The target was a DUF4180 domain-containing protein from Aquimarina, possibly just one domain of it.

Target sequence: MSEKFDKFYELEFYDTFVVVTVYKDVLLTLEKASKIREEIKLHFKSQDFLMITYRKFQHEVVKEVFQQGLPQNMKGLAIVSEEKTERDIALQQQKLFDKSFAFFSTLEEAKSWAEGYF

Starting antibody Fv (heavy chain H: and light chain L:, each numbered sequentially): VH: EVQLQQSGPELVKPGASVKMSCKASGYTFTDHDMHWVKQKPGQGLEWIGYIGPNSGRTKYNEKFKGKATLTSDKSSSTAYMELSSLASEDSAVYYCARVGRSSAFAYWGQGTLVTVSA VL: NIMMTQSPSSLAVSAGEKVTMSCKSSQSLLGSGDEGQFFAWYQQKPGQSPKLLIYWASIRESGVPDRFTGSGSGTDFTLTISSVQAEDLAVYYCHQARGPPTFGGGTKLEIK

Computed backbone of the complex, before any changes:
């Protein structure tokens, strides 16, 4: 039986990408990430897409999230944060991820990248 | 380990077509786009385009639209490029390449030499 | 399309010398927190496929000797080889993937 979680994320869907925002002080475990991905899979089905994670709020992500349960049709990941230290964290997380990976300081830059990707 | 094995050299006449292959191993073929790059003898590198094997989505450098056609076969983990209406300027080595942990091409095939000769 | 301009087009040095080559993009490869994530250097030895040398402008690919150093941001990027060895005979290409991928024209390194 799956555990029910209080809403801990928001999704904003676009034609070929999704913006994911995880709420403040969430520990993003593989189980929680799977919940988010289930909703994303229902939207995109077999269509290739990019994920943009907007790190608007401080939260933690366990490393397994970058390595397991990734949707097969997710072709890349962008991390967005205005915080300089988040770039250093993203670089470490990039080592765990074997698809297209980018970091942006603004959501507009990430969206522009995603719109031109396909 | 990731390996990209390309088909052997081709000697073809002007006006003909050629279809070359790139067989992937060491990773899940449908998880990653396959890119193609042209290199004329003694010259630099030109990006041709890519195919996403999962969806069949392609993107072409405008210069190669109508010249190159990218396809793939999921069951054999093989990407293909067909070059049509061959002319002397099409004589080159053609590489397949895959993006690694960044947006850079971490994996390259050994190249397929195409020689267009009257 | 983003143009990549390399200089010099060729150079020859003695083994043990320091080598510096540059690459300029026609557009910034930066967002405000991006220090070259779309920029890479490749080495192509005679008769071989290109080999990824540096990604994210400054990070060495696995197995690349520490004598190779990438630096730069925005539009100006530099590859430095601190003490050139005979095996470094190659053409070096810069590359951007901010937009559709493009490569510089190459810098040919010869060892005297």
């Amino acid at each position: 039986m799956s555990e029910k979680f209080d809403k801990f994320y928001e999704l904003e869907f676009y034609d070929t990408f999704v913006v994911v925002t995880v709420y403040k002080d969430v520990l993003l475990t593989l189980e929680k990430a799977s919940k988010i991905r289930e909703e994303i899979k229902l939207h995109f089905k077999s269509q290739d897409f990019l994920m943009i994670t907007y790190r608007k709020f401080q939260h933690e992500v366990v490393k397994e999230v970058f390595q397991q349960g990734l949707p097969q049709n997710m072709k890349g990941l962008a991390i967005v944060s205005e915080e300089k230290t988040e770039r250093d964290i993203a670089l470490q997380q990039q080592k765990l991820f074997d698809k297209s990976f980018a970091f942006f300081s603004t959501l507009e830059e990430a969206k522009s990248w995603a719109e031109g990707y396909f | 380990e990731v390996q990209l094995q390309q088909s052997g050299p081709e000697l073809v006449k002007p006006g003909a077509s050629v279809k070359m292959s790139c067989k992937a191993s060491g990773y899940t073929f449908t998880d990653h786009d396959m890119h193609w790059v042209k290199q004329k003898p003694g010259q630099g590198l030109e990006w041709i385009g890519y195919i996403g094997p999962n969806s069949g989505r392609t993107k072409y450098n405008e210069k190669f639209k109508g010249k190159a056609t990218l396809t793939s076969d999921k069951s054999s983990s093989t990407a293909y490029m067909e070059l049509s209406s061959l002319a002397s300027e099409d004589s080159a080595v053609y590489y397949c390449a895959r993006v690694g942990r960044s947006s850079a091409f971490a994996y390259w095939g050994q190249g397929t030499l195409v020689t267009v000769s009257a | 399309n983003i143009m990549m301009t390399q200089s010099p087009s060729s150079l020859a040095v003695s083994a043990g010398e320091k080598v510096t080559m540059s690459c300029k993009s026609s557009q910034s490869l930066l967002g405000s927190g991006d220090e070259g994530q779309f920029f890479a250097w490749y080495q192509q030895k005679p008769g071989q496929s290109p080999k990824l040398l540096i990604y994210w402008a400054s990070i060495r690919e696995s197995g690349v000797p520490d004598r190779f150093t990438g630096s730069g941001s925005g539009t100006d990027f530099t590859l430095t080889i601190s003490s050139v060895q005979a095996e470094d005979l190659a053409v070096y290409y810069c590359h951007q993937a901010r937009g559709p991928p493009t490569f510089g024209g190459g810098t040919k390194l010869e060892i005297k």

All structures and changes in binding described here were computed, not measured.

## Trial 1

With L:Phe38→Trp included, the binder was predicted to underperform the parent sequence, here the starting design. In CDR-L1, L:Phe38 had rested against the target's Ala102, Phe104 and Trp113. The variant could not be placed reliably, leaving it unclear why the larger ring did worse.

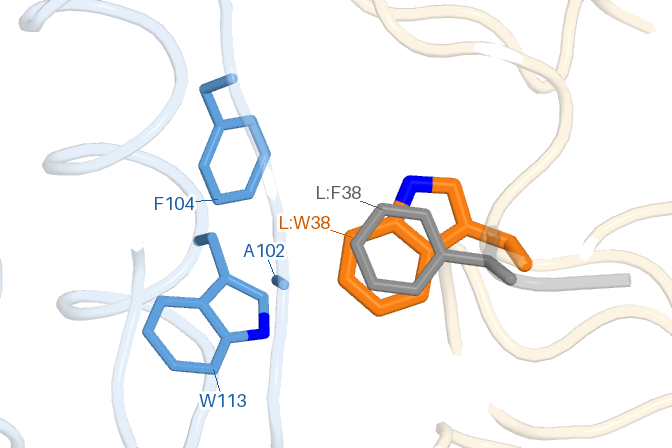
L:Phe38→Trp beside Ala102, Phe104 and Trp113, with the old side chain gray, the new one orange and target residues blue. These views use one predicted model apiece and draw its polar contacts as dashes; the discussion ignores those that don't recur across predictions.

## Trial 2

In the H:Ser103→Met variant, modelled binding was stronger than in the parent sequence. This CDR-H3 serine had made no lasting contact, whereas methionine reached the target's Ser100 and Trp113. Its long, flexible, nonpolar side chain probably covered aromatic surface that serine could not reach. The mutation was carried forward.

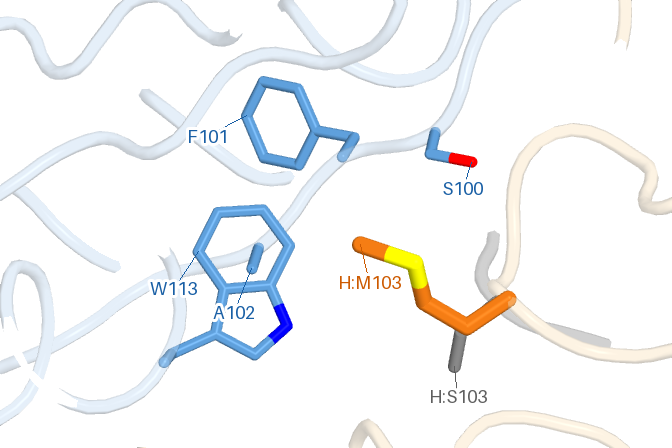
H:Ser103→Met with the target's Ser100, Phe101, Ala102 and Trp113.

## Trial 3

The prediction for H:Arg101→Met was a loss of binding. In CDR-H3, the arginine had lain against the target's Gln94, with a backbone hydrogen bond between them. Methionine touched Lys95 instead, and H:Arg98 gained a salt bridge to the target's Asp98. These apparently did not make up for losing Gln94, and the mutation was dropped.

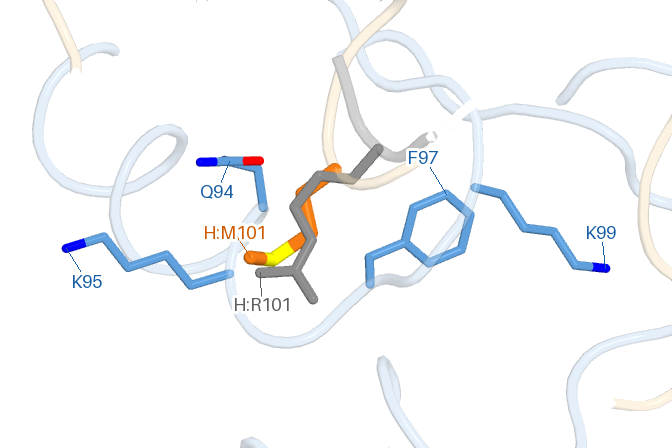
H:Arg101→Met with the target's Gln94, Lys95, Phe97 and Lys99.

## Trial 4

There was reason to expect that H:Arg98→Asn + L:Gly31→Glu + L:Phe38→Ser made binding far weaker. H:Arg98 had only grazed the target's Asp98, and L:Gly31 its Glu109. No dependable complex emerged. Stripping the ring from L:Phe38 and placing an acid near Glu109 were both plausible causes, but could not be separated. None of the mutations was kept.

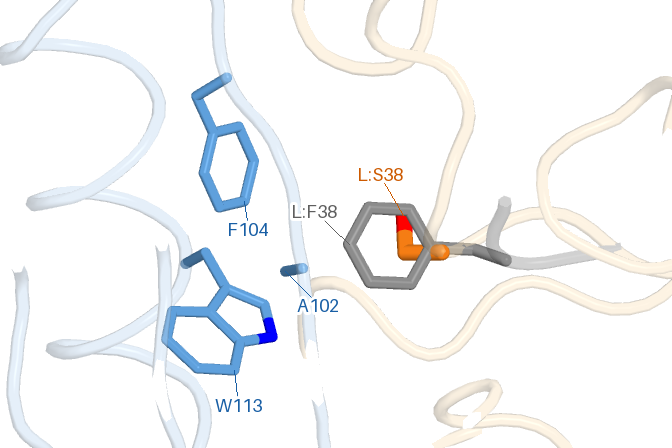
L:Phe38→Ser with the target's Ala102, Phe104 and Trp113.

## Trial 5

In the prediction, L:Gly31→Leu rendered the binder less sticky toward the target. The glycine had made only glancing contact with the target's Glu109, and the variant's position was uncertain. CDR-L1 may have needed glycine's small size or backbone freedom here, so the parent sequence stood.

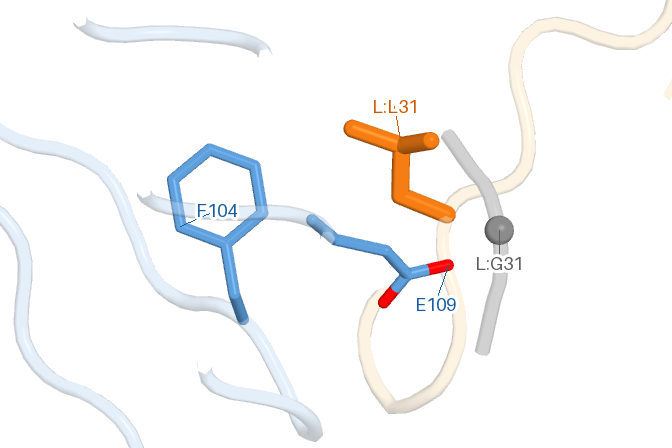
L:Gly31→Leu with the target's Phe104 and Glu109.

## Trial 6

L:Phe38→Lys was a large predicted loss for binding and was discarded. It replaced the ring lying against the target's Ala102, Phe104 and Trp113 with a charged chain, and no reliable arrangement was found. Burying a charge on such a nonpolar patch was probably costly.

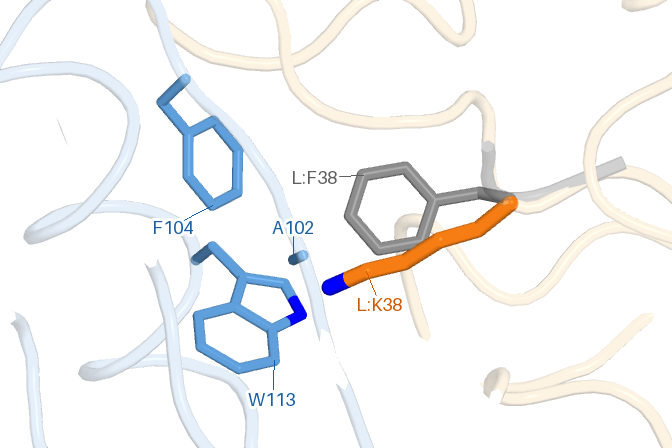
L:Phe38→Lys, laid onto the earlier design's pose, with the target's Ala102, Phe104 and Trp113.

## Trial 7

With H:Asp31→Arg + H:Met103→Pro + L:Asp34→Lys included, the binder was expected to underperform the parent sequence. In CDR-H1, H:Arg31 traded a backbone hydrogen bond with the target's Lys75 for one with Lys99 and touched Gln72, but brought its positive charge close to Lys99. Proline lost methionine's contact with Trp113. L:Lys34 lay against Leu91 and Phe103, giving up aspartate's salt bridge to Arg87.

H:Asp33 gained a salt bridge to Lys75, while L:Trp56 left Phe101. Each mutation had a plausible cost, and all were dropped.

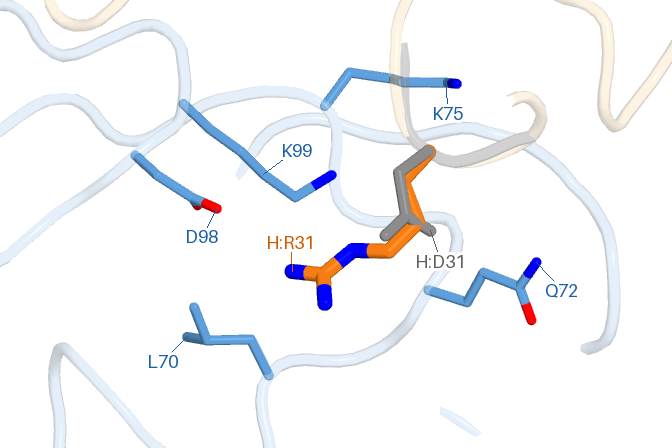
H:Asp31→Arg with the target's Gln72, Lys75, Asp98 and Lys99.

## Trial 8

In the H:Asp31→Glu + H:Gly52→Ser + L:Glu35→Tyr variant, predicted binding was stronger than in the parent sequence. H:Glu31 made the same contacts with the target's Gln72 and Lys99 as arginine had, without the like-charge pairing with Lys99. The other positions had lacked stable contacts. Now H:Ser52 in CDR-H2 hydrogen-bonded to Asp48 and Lys75, and L:Tyr35 leaned on Arg87, a suitable partner for an aromatic ring.

Salt bridges formed from H:Asp33 to Lys75 and from H:Arg98 to Asp98, although H:Arg57 lost its bridge to Asp48 and H:Arg101 its hydrogen bond to Gln94. The mutations were kept together, their separate contributions unknown.

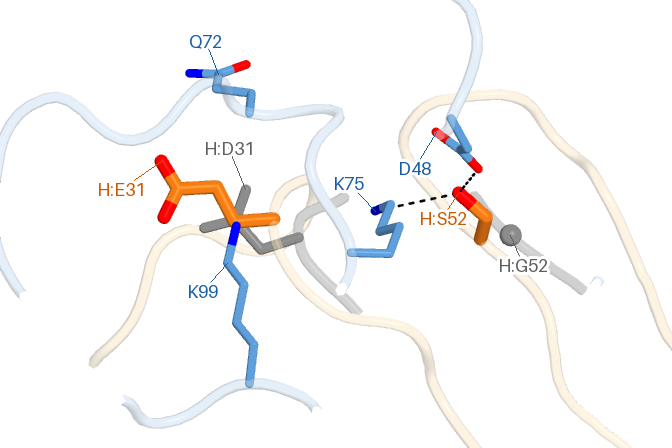
H:Asp31→Glu + H:Gly52→Ser with the target's Asp48, Gln72, Lys75 and Lys99.

## Trial 9

The computed verdict on H:Lys59→Ala + L:Gly31→Lys was a large loss. H:Lys59 in CDR-H2 had hydrogen-bonded to the backbone of the target's Gly116 and lain along Phe118, and alanine did neither. L:Lys31 made a backbone hydrogen bond with Glu109, but the binder shifted, breaking the links from H:Arg98 to Asp98 and H:Ser102 to Phe101. Either mutation could have been responsible, and neither was kept.

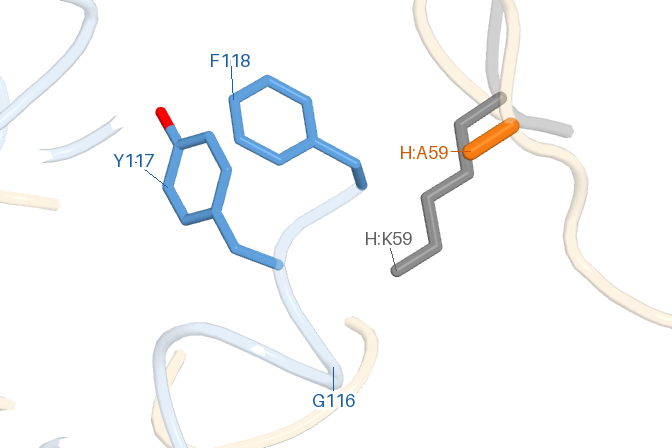
H:Lys59→Ala with the target's Gly116, Tyr117 and Phe118.

## Trial 10

L:Tyr35→Trp + L:Phe38→Trp was expected to make binding weaker. L:Trp35 still met the target's Arg87, and L:Trp38 retained Phe104 and Trp113 while also touching Ala102. H:Arg101 gained a hydrogen bond to the backbone of Lys95, but H:Ser102 and H:Arg98 lost theirs to the backbones of Phe101 and Asp98. The bulkier rings seemed to fit locally while perhaps unsettling CDR-H3. The parent sequence stayed unchanged.

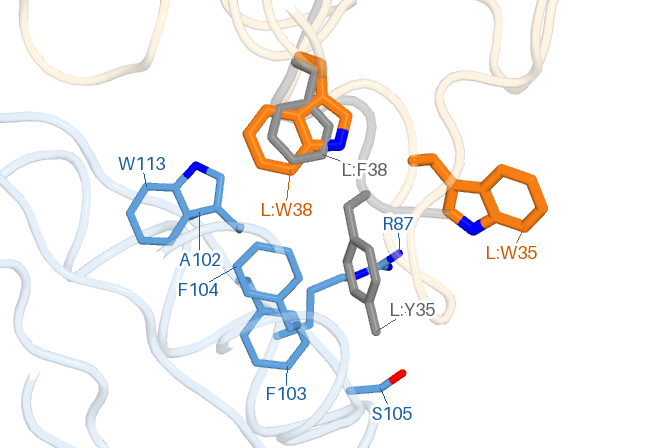
L:Tyr35→Trp + L:Phe38→Trp with the target's Arg87, Ala102, Phe104 and Trp113.

## Trial 11

H:Ser52→Arg + L:Trp56→Leu rendered the modelled binder far less sticky and was not retained. H:Ser52 had hydrogen-bonded to the target's Asp48 and Lys75, while L:Trp56 in CDR-L2 had covered Leu91, Gln94 and Phe101. The variant had no trustworthy placement. Arginine may have been too bulky and too positive beside Lys75, or leucine too small to replace the broad ring.

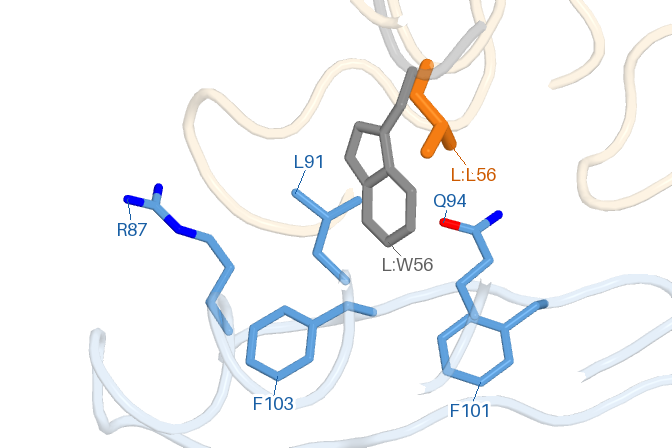
L:Trp56→Leu with the target's Leu91, Gln94 and Phe101.

## Trial 12

L:Ser32→Gly + L:Asp34→Pro was a predicted gain for binding. Glycine gave up serine's hydrogen bonds to the target's Ser105 and Glu109. Whereas the aspartate had by now only brushed Arg87, proline made a backbone hydrogen bond with it and nestled among Arg87, Ala90, Leu91, Gln94, Phe101 and Phe103. Its compact nonpolar ring plausibly suited this groove between helix and strand.

The binder shifted, pairing the backbone of L:Gly31 with Phe103 and that of H:Arg101 with Phe101, while H:Arg98 lost its bonds to Asp98. Both mutations were carried forward, with the credit undivided.

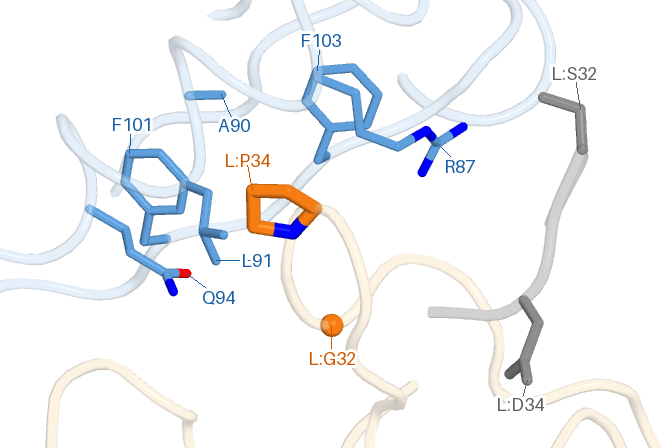
L:Ser32→Gly + L:Asp34→Pro with the target's Arg87, Ala90, Leu91, Phe101 and Phe103, the old binder laid onto the new pose.

## Trial 13

With H:Glu31→Trp + H:Arg57→Asn included, the binder was predicted to fall far short of the parent sequence. Tryptophan kept contact with the target's Lys99 and added Leu70 and Gln72. In CDR-H2, H:Arg57 had regained its salt bridge to Asp48 and lay against Phe118, whereas asparagine offered only a hydrogen bond to Asp48. H:Thr30 also lost its backbone bond with Lys75. The added bulk apparently could not replace the charged contacts, and both mutations were dropped.

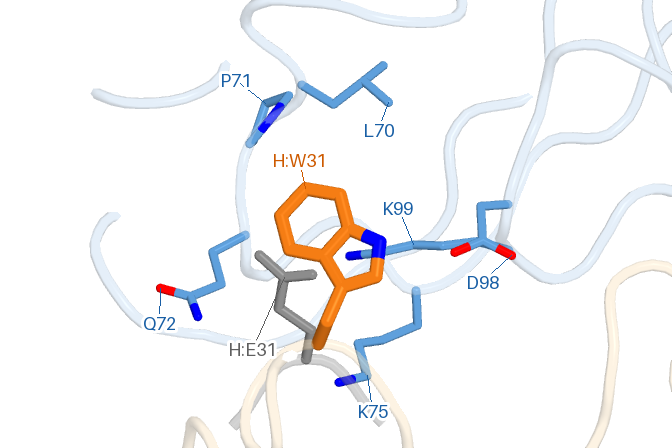
H:Glu31→Trp with the target's Leu70, Gln72, Lys75 and Lys99.

## Trial 14

In the H:Gly100→Asn variant, computed binding was stronger than in the parent sequence, and the mutation was kept. Neither residue made steady contact with the target, so any explanation was indirect. Neighbouring H:Arg101 gained packing and a hydrogen bond with the target's Gln94, and L:Gly32 paired with the backbone of Phe103, though H:Thr30 and H:Lys59 lost hydrogen bonds to Lys75 and Phe118. Asparagine may have steadied a useful shape of CDR-H3.

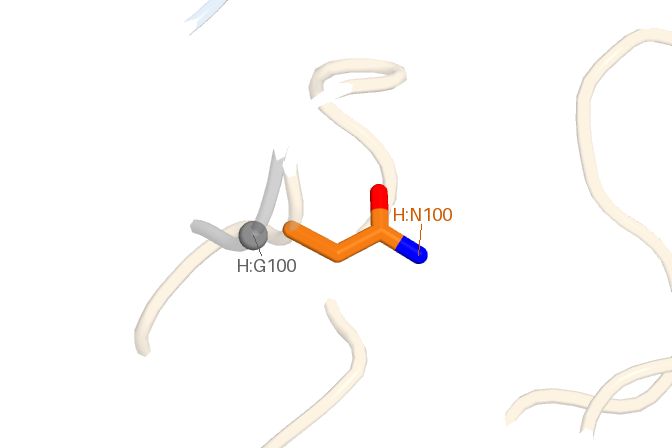
H:Gly100→Asn, with no target residue close enough to be drawn.

## Trial 15

The prediction for H:His32→Tyr + H:Asp33→Tyr + L:Gly31→Pro was a large loss. H:His32 had touched and hydrogen-bonded to the target's Asp98, H:Asp33 had skimmed Lys75, and L:Gly31 had sat lightly by Phe103 and Phe104. The variant could not be positioned with any certainty. Crowding by the tyrosines or a stiffened CDR-L1 could each have contributed, and none of the mutations was kept.

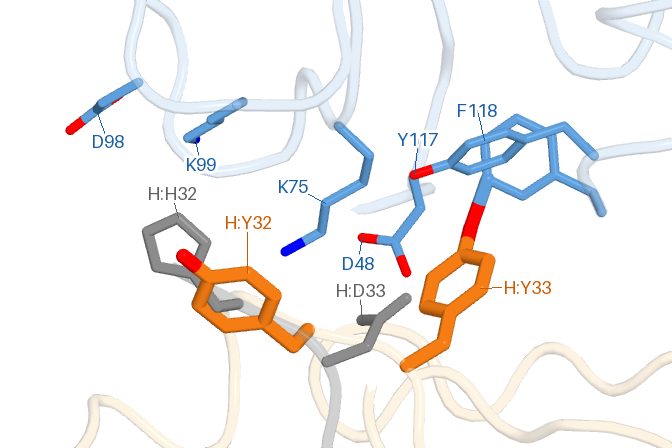
H:His32→Tyr + H:Asp33→Tyr with the target's Asp48, Lys75, Asp98 and Lys99.

## The resulting design

The best design came from trial 14 and carried H:Asp31→Glu + H:Gly52→Ser + H:Gly100→Asn + H:Ser103→Met + L:Ser32→Gly + L:Asp34→Pro + L:Glu35→Tyr. It was predicted to bind far better than the start, with a confidently modelled interface.

Final sequence: VH: EVQLQQSGPELVKPGASVKMSCKASGYTFTEHDMHWVKQKPGQGLEWIGYISPNSGRTKYNEKFKGKATLTSDKSSSTAYMELSSLASEDSAVYYCARVNRSMAFAYWGQGTLVTVSA VL: NIMMTQSPSSLAVSAGEKVTMSCKSSQSLLGGGPYGQFFAWYQQKPGQSPKLLIYWASIRESGVPDRFTGSGSGTDFTLTISSVQAEDLAVYYCHQARGPPTFGGGTKLEIK

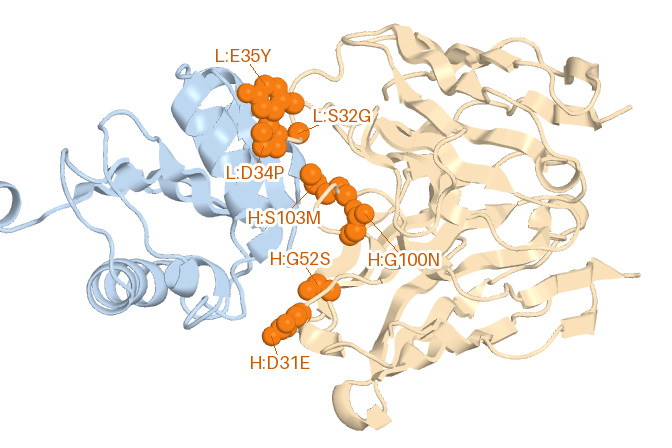
The whole final complex, with the target pale blue, the binder pale orange and side chains that differ from the start as orange spheres.

## What the predictions favored

The predictions favored nonpolar cover for the target's strand and neighbouring helices: phenylalanine at L:38 and methionine at H:103 against Trp113, proline at L:34 by Leu91 and Phe103, tyrosine at L:35 on Arg87, and tryptophan at L:56 over Phe101. Arginine at H:101 held Gln94, and its backbone and that of L:Gly32 paired with the strand. Asparagine at H:100 helped without touching the target.

At the target's loops, they favored polar partners: H:Ser52, H:Ser55 and H:Arg57 around Asp48, H:Lys59 at Gly116 and Phe118, H:His32 at Asp98, and H:Glu31 by Lys99. Support for many of these choices came only from combined mutations or modelled contacts.

The clearest things to avoid were lysine or tryptophan at L:38, methionine at H:101, and replacing L:Gly31, although only leucine was tried there alone. Combinations that put arginine or tryptophan at H:31, or shortened H:Arg57 or H:Lys59, were also disfavored.